Client: How can a small helical protein cover a site where greasy and aromatic side chains lie among charges and exposed backbone? My target is a sulfate transporter from Bacillota, possibly just one domain of it.

Target: MHDVISLKNVTKTFGGHAVLNNFSAEIPLCGVTVFRGASGAGKTTLFRLLMGLEKPDSGEICGLEDKKPAVVFQEDRLLPWSTALENAATGSDESRAREALVRLGLGDNLCQLPRELSGGMNRRVAIARALAYGGDVLFLDEPFTGLDEENKKIAADAMREANIPILVITHDDAEADLFGAFCEIRID

Starting minibinder: DEFEEEDEEEIEEIRRRMERIKIIMEIIMKIMKALNKKIKRADKEKDEEGKKIKAILSLILIILLEKLGDLMDEFEELEEELEEIQQ

A model of the two together, with the target as the first chain:
């Protein structure tokens, strides 16, 4: 049974600066893991390494070889000429996208373009896209930016309902608490 | 005016590049949808071949998703450039 992501002595540098330096951790592939650390401590780089978008300079990463990642990027990355429904259906089908958008309180907004939606609505479209995309692990990079407190709770509940491991970067203790019980990994 | 004619040519070049980016992004989305369907099928097989197919296609899918984001950043830069010329 394979229950963890294992990082062993992982180093990653950019322009001579080590963003991760001999970093080791075991990340549970169940429940929620919250990643903490100072701005610029390498949290987003760690996510990129875990998703395979970067290669470590040295060390090993194991445990994700047969896992499909779903991701909420730090920025919404919505197509400006596409409706909320079309954006949420990126890489998936409209049925799943519609269900996710309705779950996130956007059932009346399916045909609107990003410029017709608030920043918080666009953030929820990006979250719906990740949920509809469907994955074995959910990567969340500052997922609650622009959301009011009610919508943060709605989004957290919707993401937990996916019932897959959640890896989340957030600096806000109140946001982390929305996921209920979680483990923490600190990157310094 | 000669000066305004050159601006119109530059505007048209920027618009053509934006249209090419849009077309590329739409093609990427279609490929991602097809790959996701293949991943779901491979996942149901539950043998070593299916696991290898899922792993390879999942990596390609996330690379395409990042490429989509890069193209959106370029599209936004071109929109800003277009706005500056038209002031």
């Amino acid at each position: 049974m394979h229950d963890v992501i294992s990082l062993k002595n992982v180093t990653k540098t950019f322009g001579g600066h080590a963003v991760l330096n001999n970093f080791s951790a075991e990340i549970p592939l169940c429940g929620v893991t919250v990643f903490r650390g100072a701005s610029g401590a390498g949290k987003t780089t760690l996510f990129r390494l875990l998703m395979g978008l970067e290669k470590p300079d040295s060390g090993e990463i194991c445990g994700l070889e047969d896992k499909k990642p779903a991701v909420v990027f730090q920025e919404d990355r919505l197509l400006p000429w596409s409706t909320a429904l079309e954006n949420a259906a990126t890489g998936s089908d409209e049925s799943r996208a519609r269900e996710a958008l309705v779950r996130l309180g956007l059932g009346d907004n399916l045909c609107q373009l990003p410029r017709e939606l608030s920043g918080g609505m666009n953030r929820r479209v990006a979250i719906a896209r990740a949920l509809a995309y469907g994955g074995d692990v959910l990567f969340l990079d500052e997922p609650f930016t622009g959301l009011d407190e009610e919508n943060k709770k709605i989004a957290a509940d919707a993401m937990r309902e996916a019932n897959i491991p959640i890896l989340v970067i957030t600096h806000d203790d109140a946001e982390a608490d929305l996921f209920g019980a979680f483990c923490e990994i600190r990157i310094d | 005016d000669e000066f305004e004619e050159e601006d119109e040519e530059e505007i048209e070049e920027i618009r053509r590049r934006m249209e090419r980016i849009k077309i590329i992004m739409e093609i990427i989305m279609k490929i991602m949808k097809a790959l996701n369907k293949k991943i779901k099928r491979a996942d149901k097989e539950k043998d070593e071949e299916g696991k290898k197919i899922k792993a390879i296609l999942s990596l390609i899918l996330i690379i395409l998703l990042e490429k989509l984001g890069d193209l959106m950043d370029e599209f936004e830069e071109l929109e800003e450039e277009l706005e500056e010329i038209q002031q």

Consultant: It has to bury the nonpolar patches without leaving polar groups unpartnered. All structures and outcomes here come from computation, with no experiment behind them. Each design makes replacements in the incumbent, the best binder so far, and is compared with it.

Client: What happens with K22->F and L65->K?

Consultant: Computed binding goes down sharply. Binder K22 on helix 1 rests against target W81, and L65 on helix 2 against target F73, but the variant has no reliable placement. Burying a lysine beside F73 may be costly, though either replacement could be responsible.

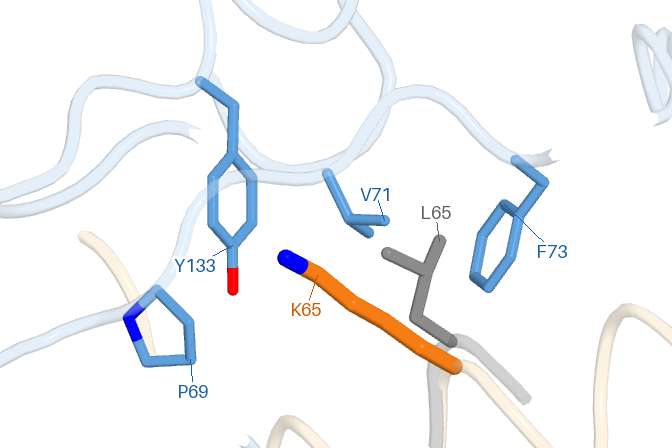
L65->K, laid onto the earlier design's pose near target V71, F73 and Y133, with the old side chain gray, the new one orange and target residues blue. In every panel, a dashed line is a polar contact in that particular model; the discussion ignores those that don't recur across predictions.

Client: And E26->V with S58->Q?

Consultant: The pair is predicted to be very damaging. Valine cannot keep binder E26's hydrogen bond to target W81, and glutamine needs more room than serine beside target K68. Both explanations are tentative, since the new pose is uncertain.

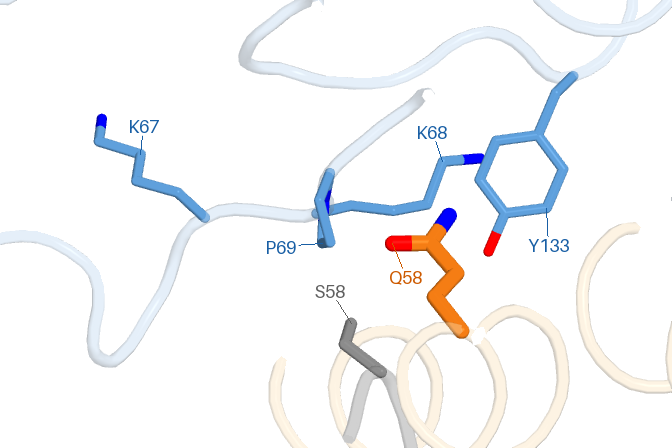
S58->Q beside target K67, K68, P69 and Y133.

Client: How about L65->I and E66->M?

Consultant: Computed binding falls. Binder I65 keeps target F73 and adds Y133, while M66 lies against target L53 and F73. However, the salt bridge to target R48 goes, as does binder N36's hydrogen bond to the Y133 backbone. The added nonpolar contact apparently fails to compensate.

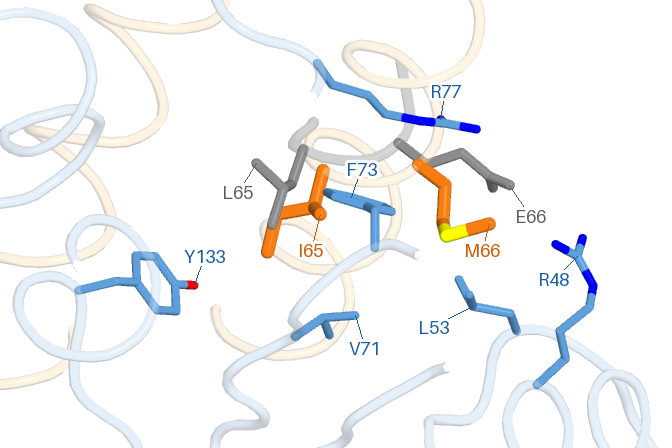
E66->M and L65->I among target R48, L53, F73 and Y133.

Client: What do A55->L and F75->H do?

Consultant: They are predicted to be damaging. On helix 2, leucine meets target E65, which alanine only grazes. Histidine keeps target W81 but loses phenylalanine's contact with P80. A smaller, more polar ring may suit that patch less, or leucine may be a poor neighbour for the acid.

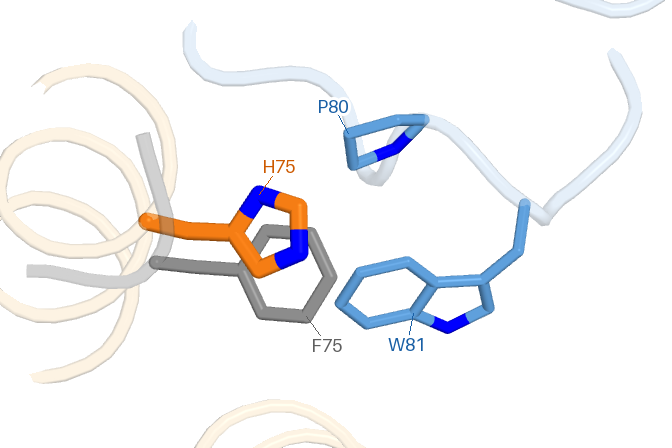
F75->H next to target P80 and W81.

Client: What about K22->M with I62->W?

Consultant: Computed binding drops steeply. Binder I62 nestles among target M51, L53 and P69, where tryptophan may be too bulky. Methionine also removes the charge beside target W81. With no trustworthy pose, the cause stays open.

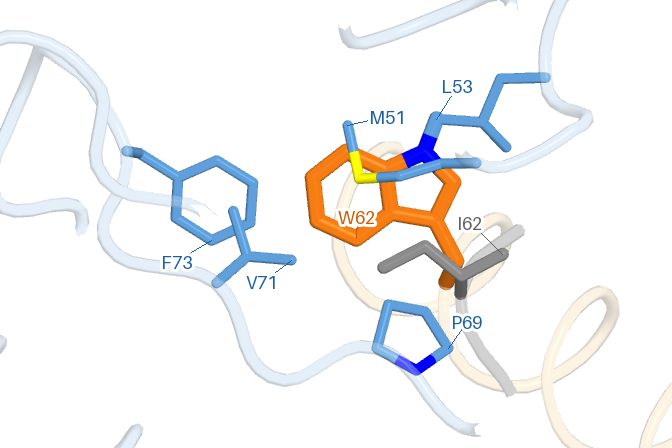
I62->W among target M51, L53, P69 and F73.

Client: And M32->I with N36->L?

Consultant: These are predicted to be severely damaging, and the binder's placement becomes unclear. Its M32 leans on target T90, while N36 hydrogen-bonds to target K68 and the backbone of G91 and Y133. Leucine's side chain cannot make those bonds, a plausible cause, though isoleucine may contribute.

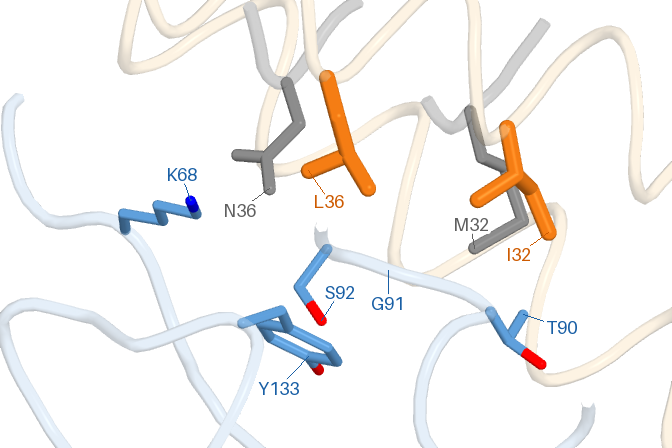
N36->L and M32->I near target K68, T90, G91 and Y133.

Client: Suppose we take N36->D and L61->I?

Consultant: Computed binding goes down, again without a dependable pose. Aspartate resembles asparagine in shape, but cannot donate hydrogen bonds to backbone carbonyls. Isoleucine moves the branch point of a side chain that touches target Y133. This design cannot separate the two.

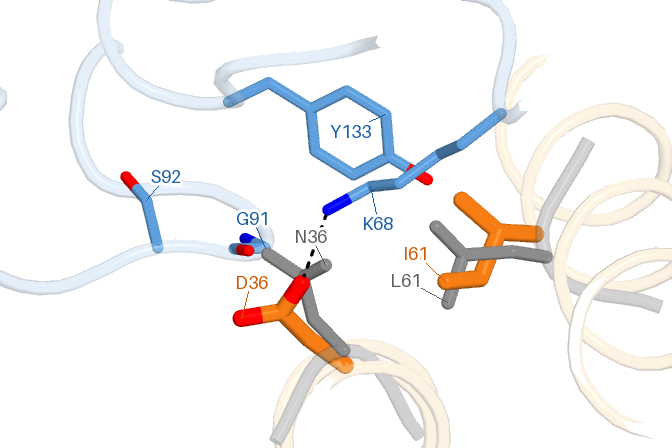
N36->D and L61->I near target K68, G91 and Y133.

Client: How do M25->Y and E66->I fare?

Consultant: They are predicted to be tolerated, with little net change, so the incumbent stays. The pose shifts. Binder Y25 keeps target W81 but loses L79. Binder I66 gives up the R48 salt bridge, touches target L53 and F73, and hydrogen-bonds through its backbone to R77. Gains and losses seem to cancel.

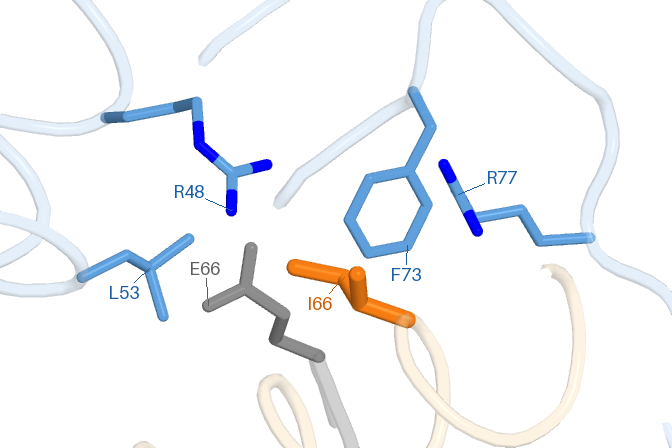
E66->I among target R48, L53, F73 and R77.

Client: What of I63->V and M72->I?

Consultant: Computed binding goes up, and both enter the incumbent. Binder position 63 only brushes target L53 either way, and position 72 still lies along target R77, L78 and L79. The unchanged partners don't explain the gain, although isoleucine, being less flexible, may lose less freedom on burial.

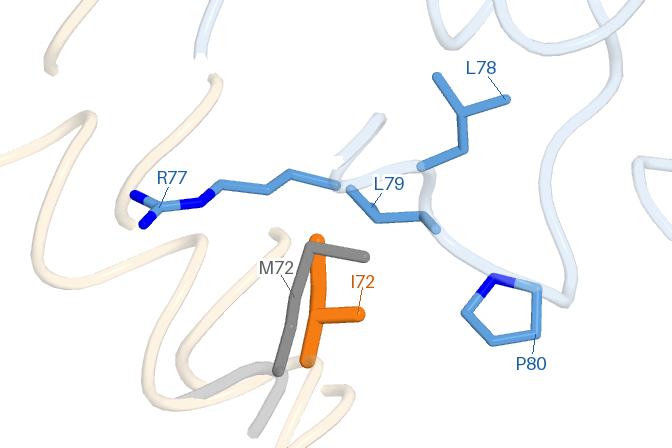
M72->I against target R77, L78, L79 and P80.

Client: And E26->F with S58->K?

Consultant: That combination is predicted to be highly damaging. Binder F26 loses the hydrogen bond to target W81 and finds no lasting partner. Binder K58 gains hydrogen bonds with target Y133, yet brings a positive charge beside target K68, and binder K54 loses its snug contact with target D66. New hydrogen bonds need not mean a better fit.

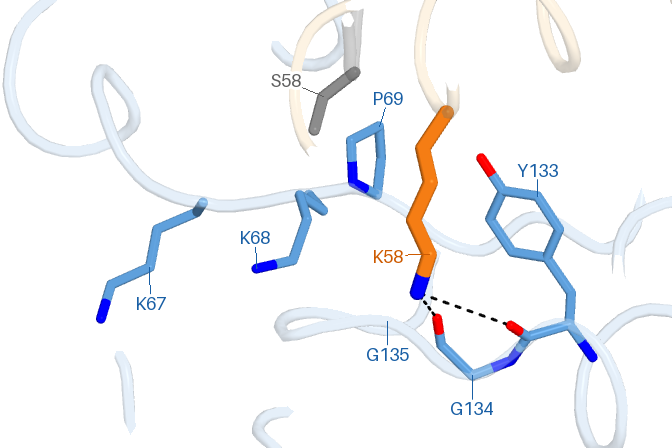
S58->K near target K68, P69 and Y133.

Client: What follows from M29->I and F75->W?

Consultant: The pair is predicted to be advantageous and is carried forward. Binder I29 keeps target L79 but leaves T90, W75 keeps target W81 but leaves P80, and binder M25 loses L79. Those losses cannot explain the gain. Perhaps the larger ring covers W81 better, but neither replacement can be credited alone.

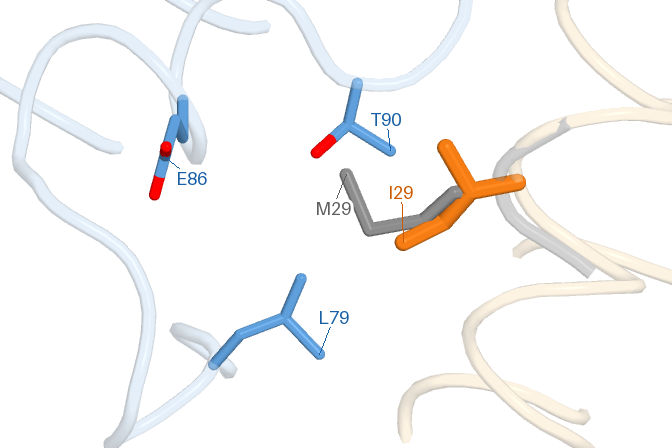
M29->I near target L79, E86 and T90.

Client: How about I39->D and I72->Q?

Consultant: Computed binding plunges, and no convincing pose emerges. Binder I39 rests against target K68, and I72 against the R77 to L79 loop. Making both polar probably sacrifices nonpolar burial, even though aspartate could in principle pair with the lysine.

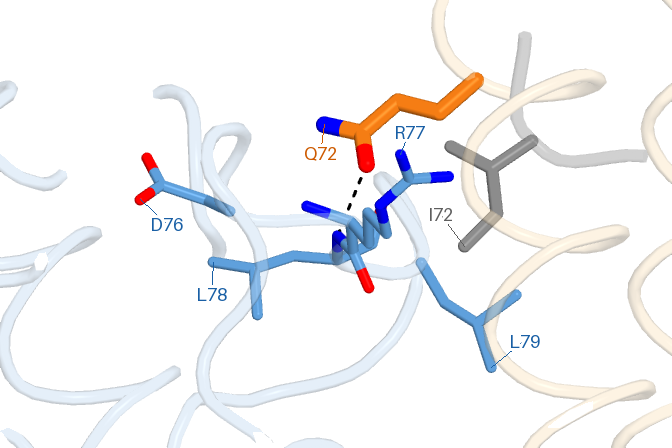
I72->Q beside target R77, L78 and L79.

Client: And L61->W with I62->W?

Consultant: A large fall in computed binding results. Binder W61 extends from target Y133 to T90 and G91. W62 leaves target M51 and L53 for P69, A70, V71, F73 and Y133. Meanwhile binder N36 loses its hydrogen bonds to target K68 and Y133, suggesting that the bulky rings disturb the neighbouring polar contacts.

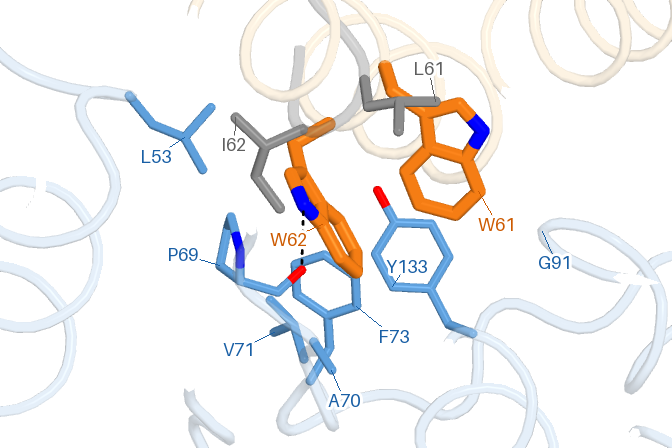
I62->W and L61->W among target L53, P69, F73 and Y133.

Client: What do M25->A and L61->I give?

Consultant: Computed binding rises, making this the incumbent. Alanine still touches target W81, and isoleucine target Y133. Binder N36 now also rests against Y133, binder K51 against target D66, and binder K54 against target K67, perhaps reflecting closer seating. Since L61->I is accommodated here, N36->D looks the likelier culprit in their earlier pairing.

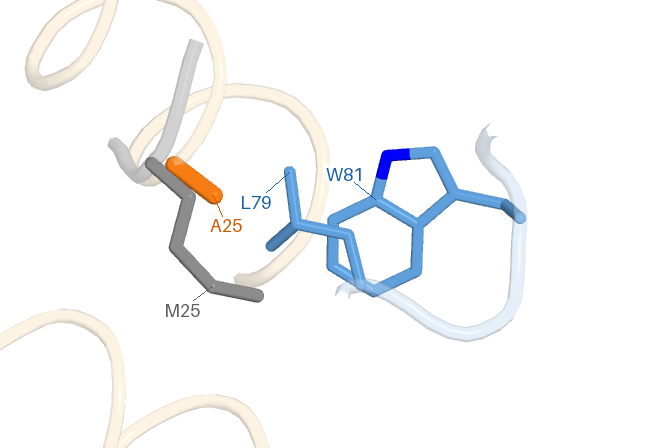
M25->A near target L79 and W81.

Client: And I61->M with E66->K?

Consultant: They are predicted to be damaging. Methionine keeps target Y133, but binder N36 no longer nestles against that ring. Lysine loses the salt bridge to target R48 and has no stable partner. Repulsion from the arginine is a reasonable guess, though methionine may share the blame.

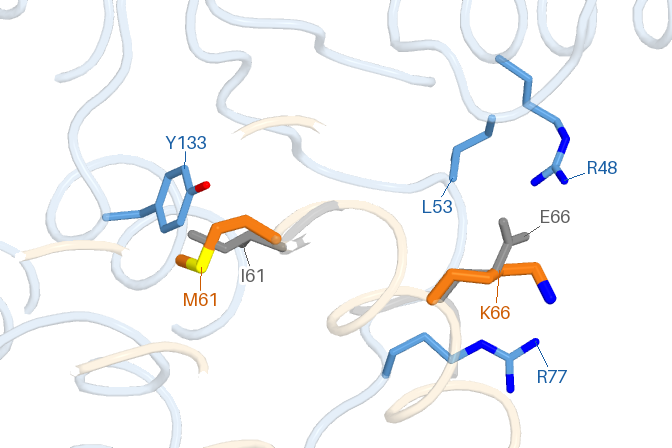
E66->K and I61->M near target R48, R77 and Y133.

Client: Which design is best overall?

Consultant: The one carrying M25->A, M29->I, L61->I, I63->V, M72->I and F75->W. Its computed binding is far above the start's, and its interface is predicted with confidence.

Final sequence: DEFEEEDEEEIEEIRRRMERIKIIAEIIIKIMKALNKKIKRADKEKDEEGKKIKAILSLIIIVLLEKLGDLIDEWEELEEELEEIQQ

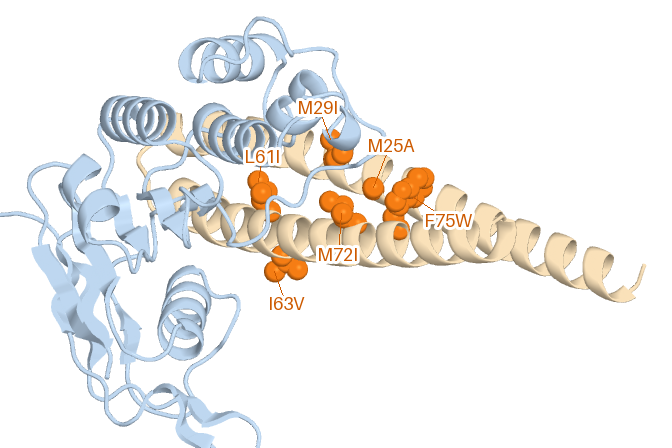
The whole final complex, with the target pale blue, the binder pale orange and side chains that differ from the start as orange spheres.

Client: So what does this target want?

Consultant: The predictions favor compact nonpolar binder residues: I29 against target L79, I72 along target R77 to P80, I61 against target Y133, I62 by target L53 and P69, and L65 against target F73. Around target W81, they favor a large aromatic at binder position 75, with alanine sufficient at 25.

They also favor keeping the binder's polar anchors: N36 for target K68 and the nearby backbone, a small S58, and E26, although its hydrogen bond to W81 is absent from the final model. Binder K54, never replaced, pairs with target D136. Binder E66 suits target R48, though isoleucine is tolerated in a shifted pose.

They argue against tryptophan at binder position 62, lysine at 65 or 66, polar residues at 39 and 72, and losing the amide at 36. Because replacements come in pairs, each individual preference remains an inference.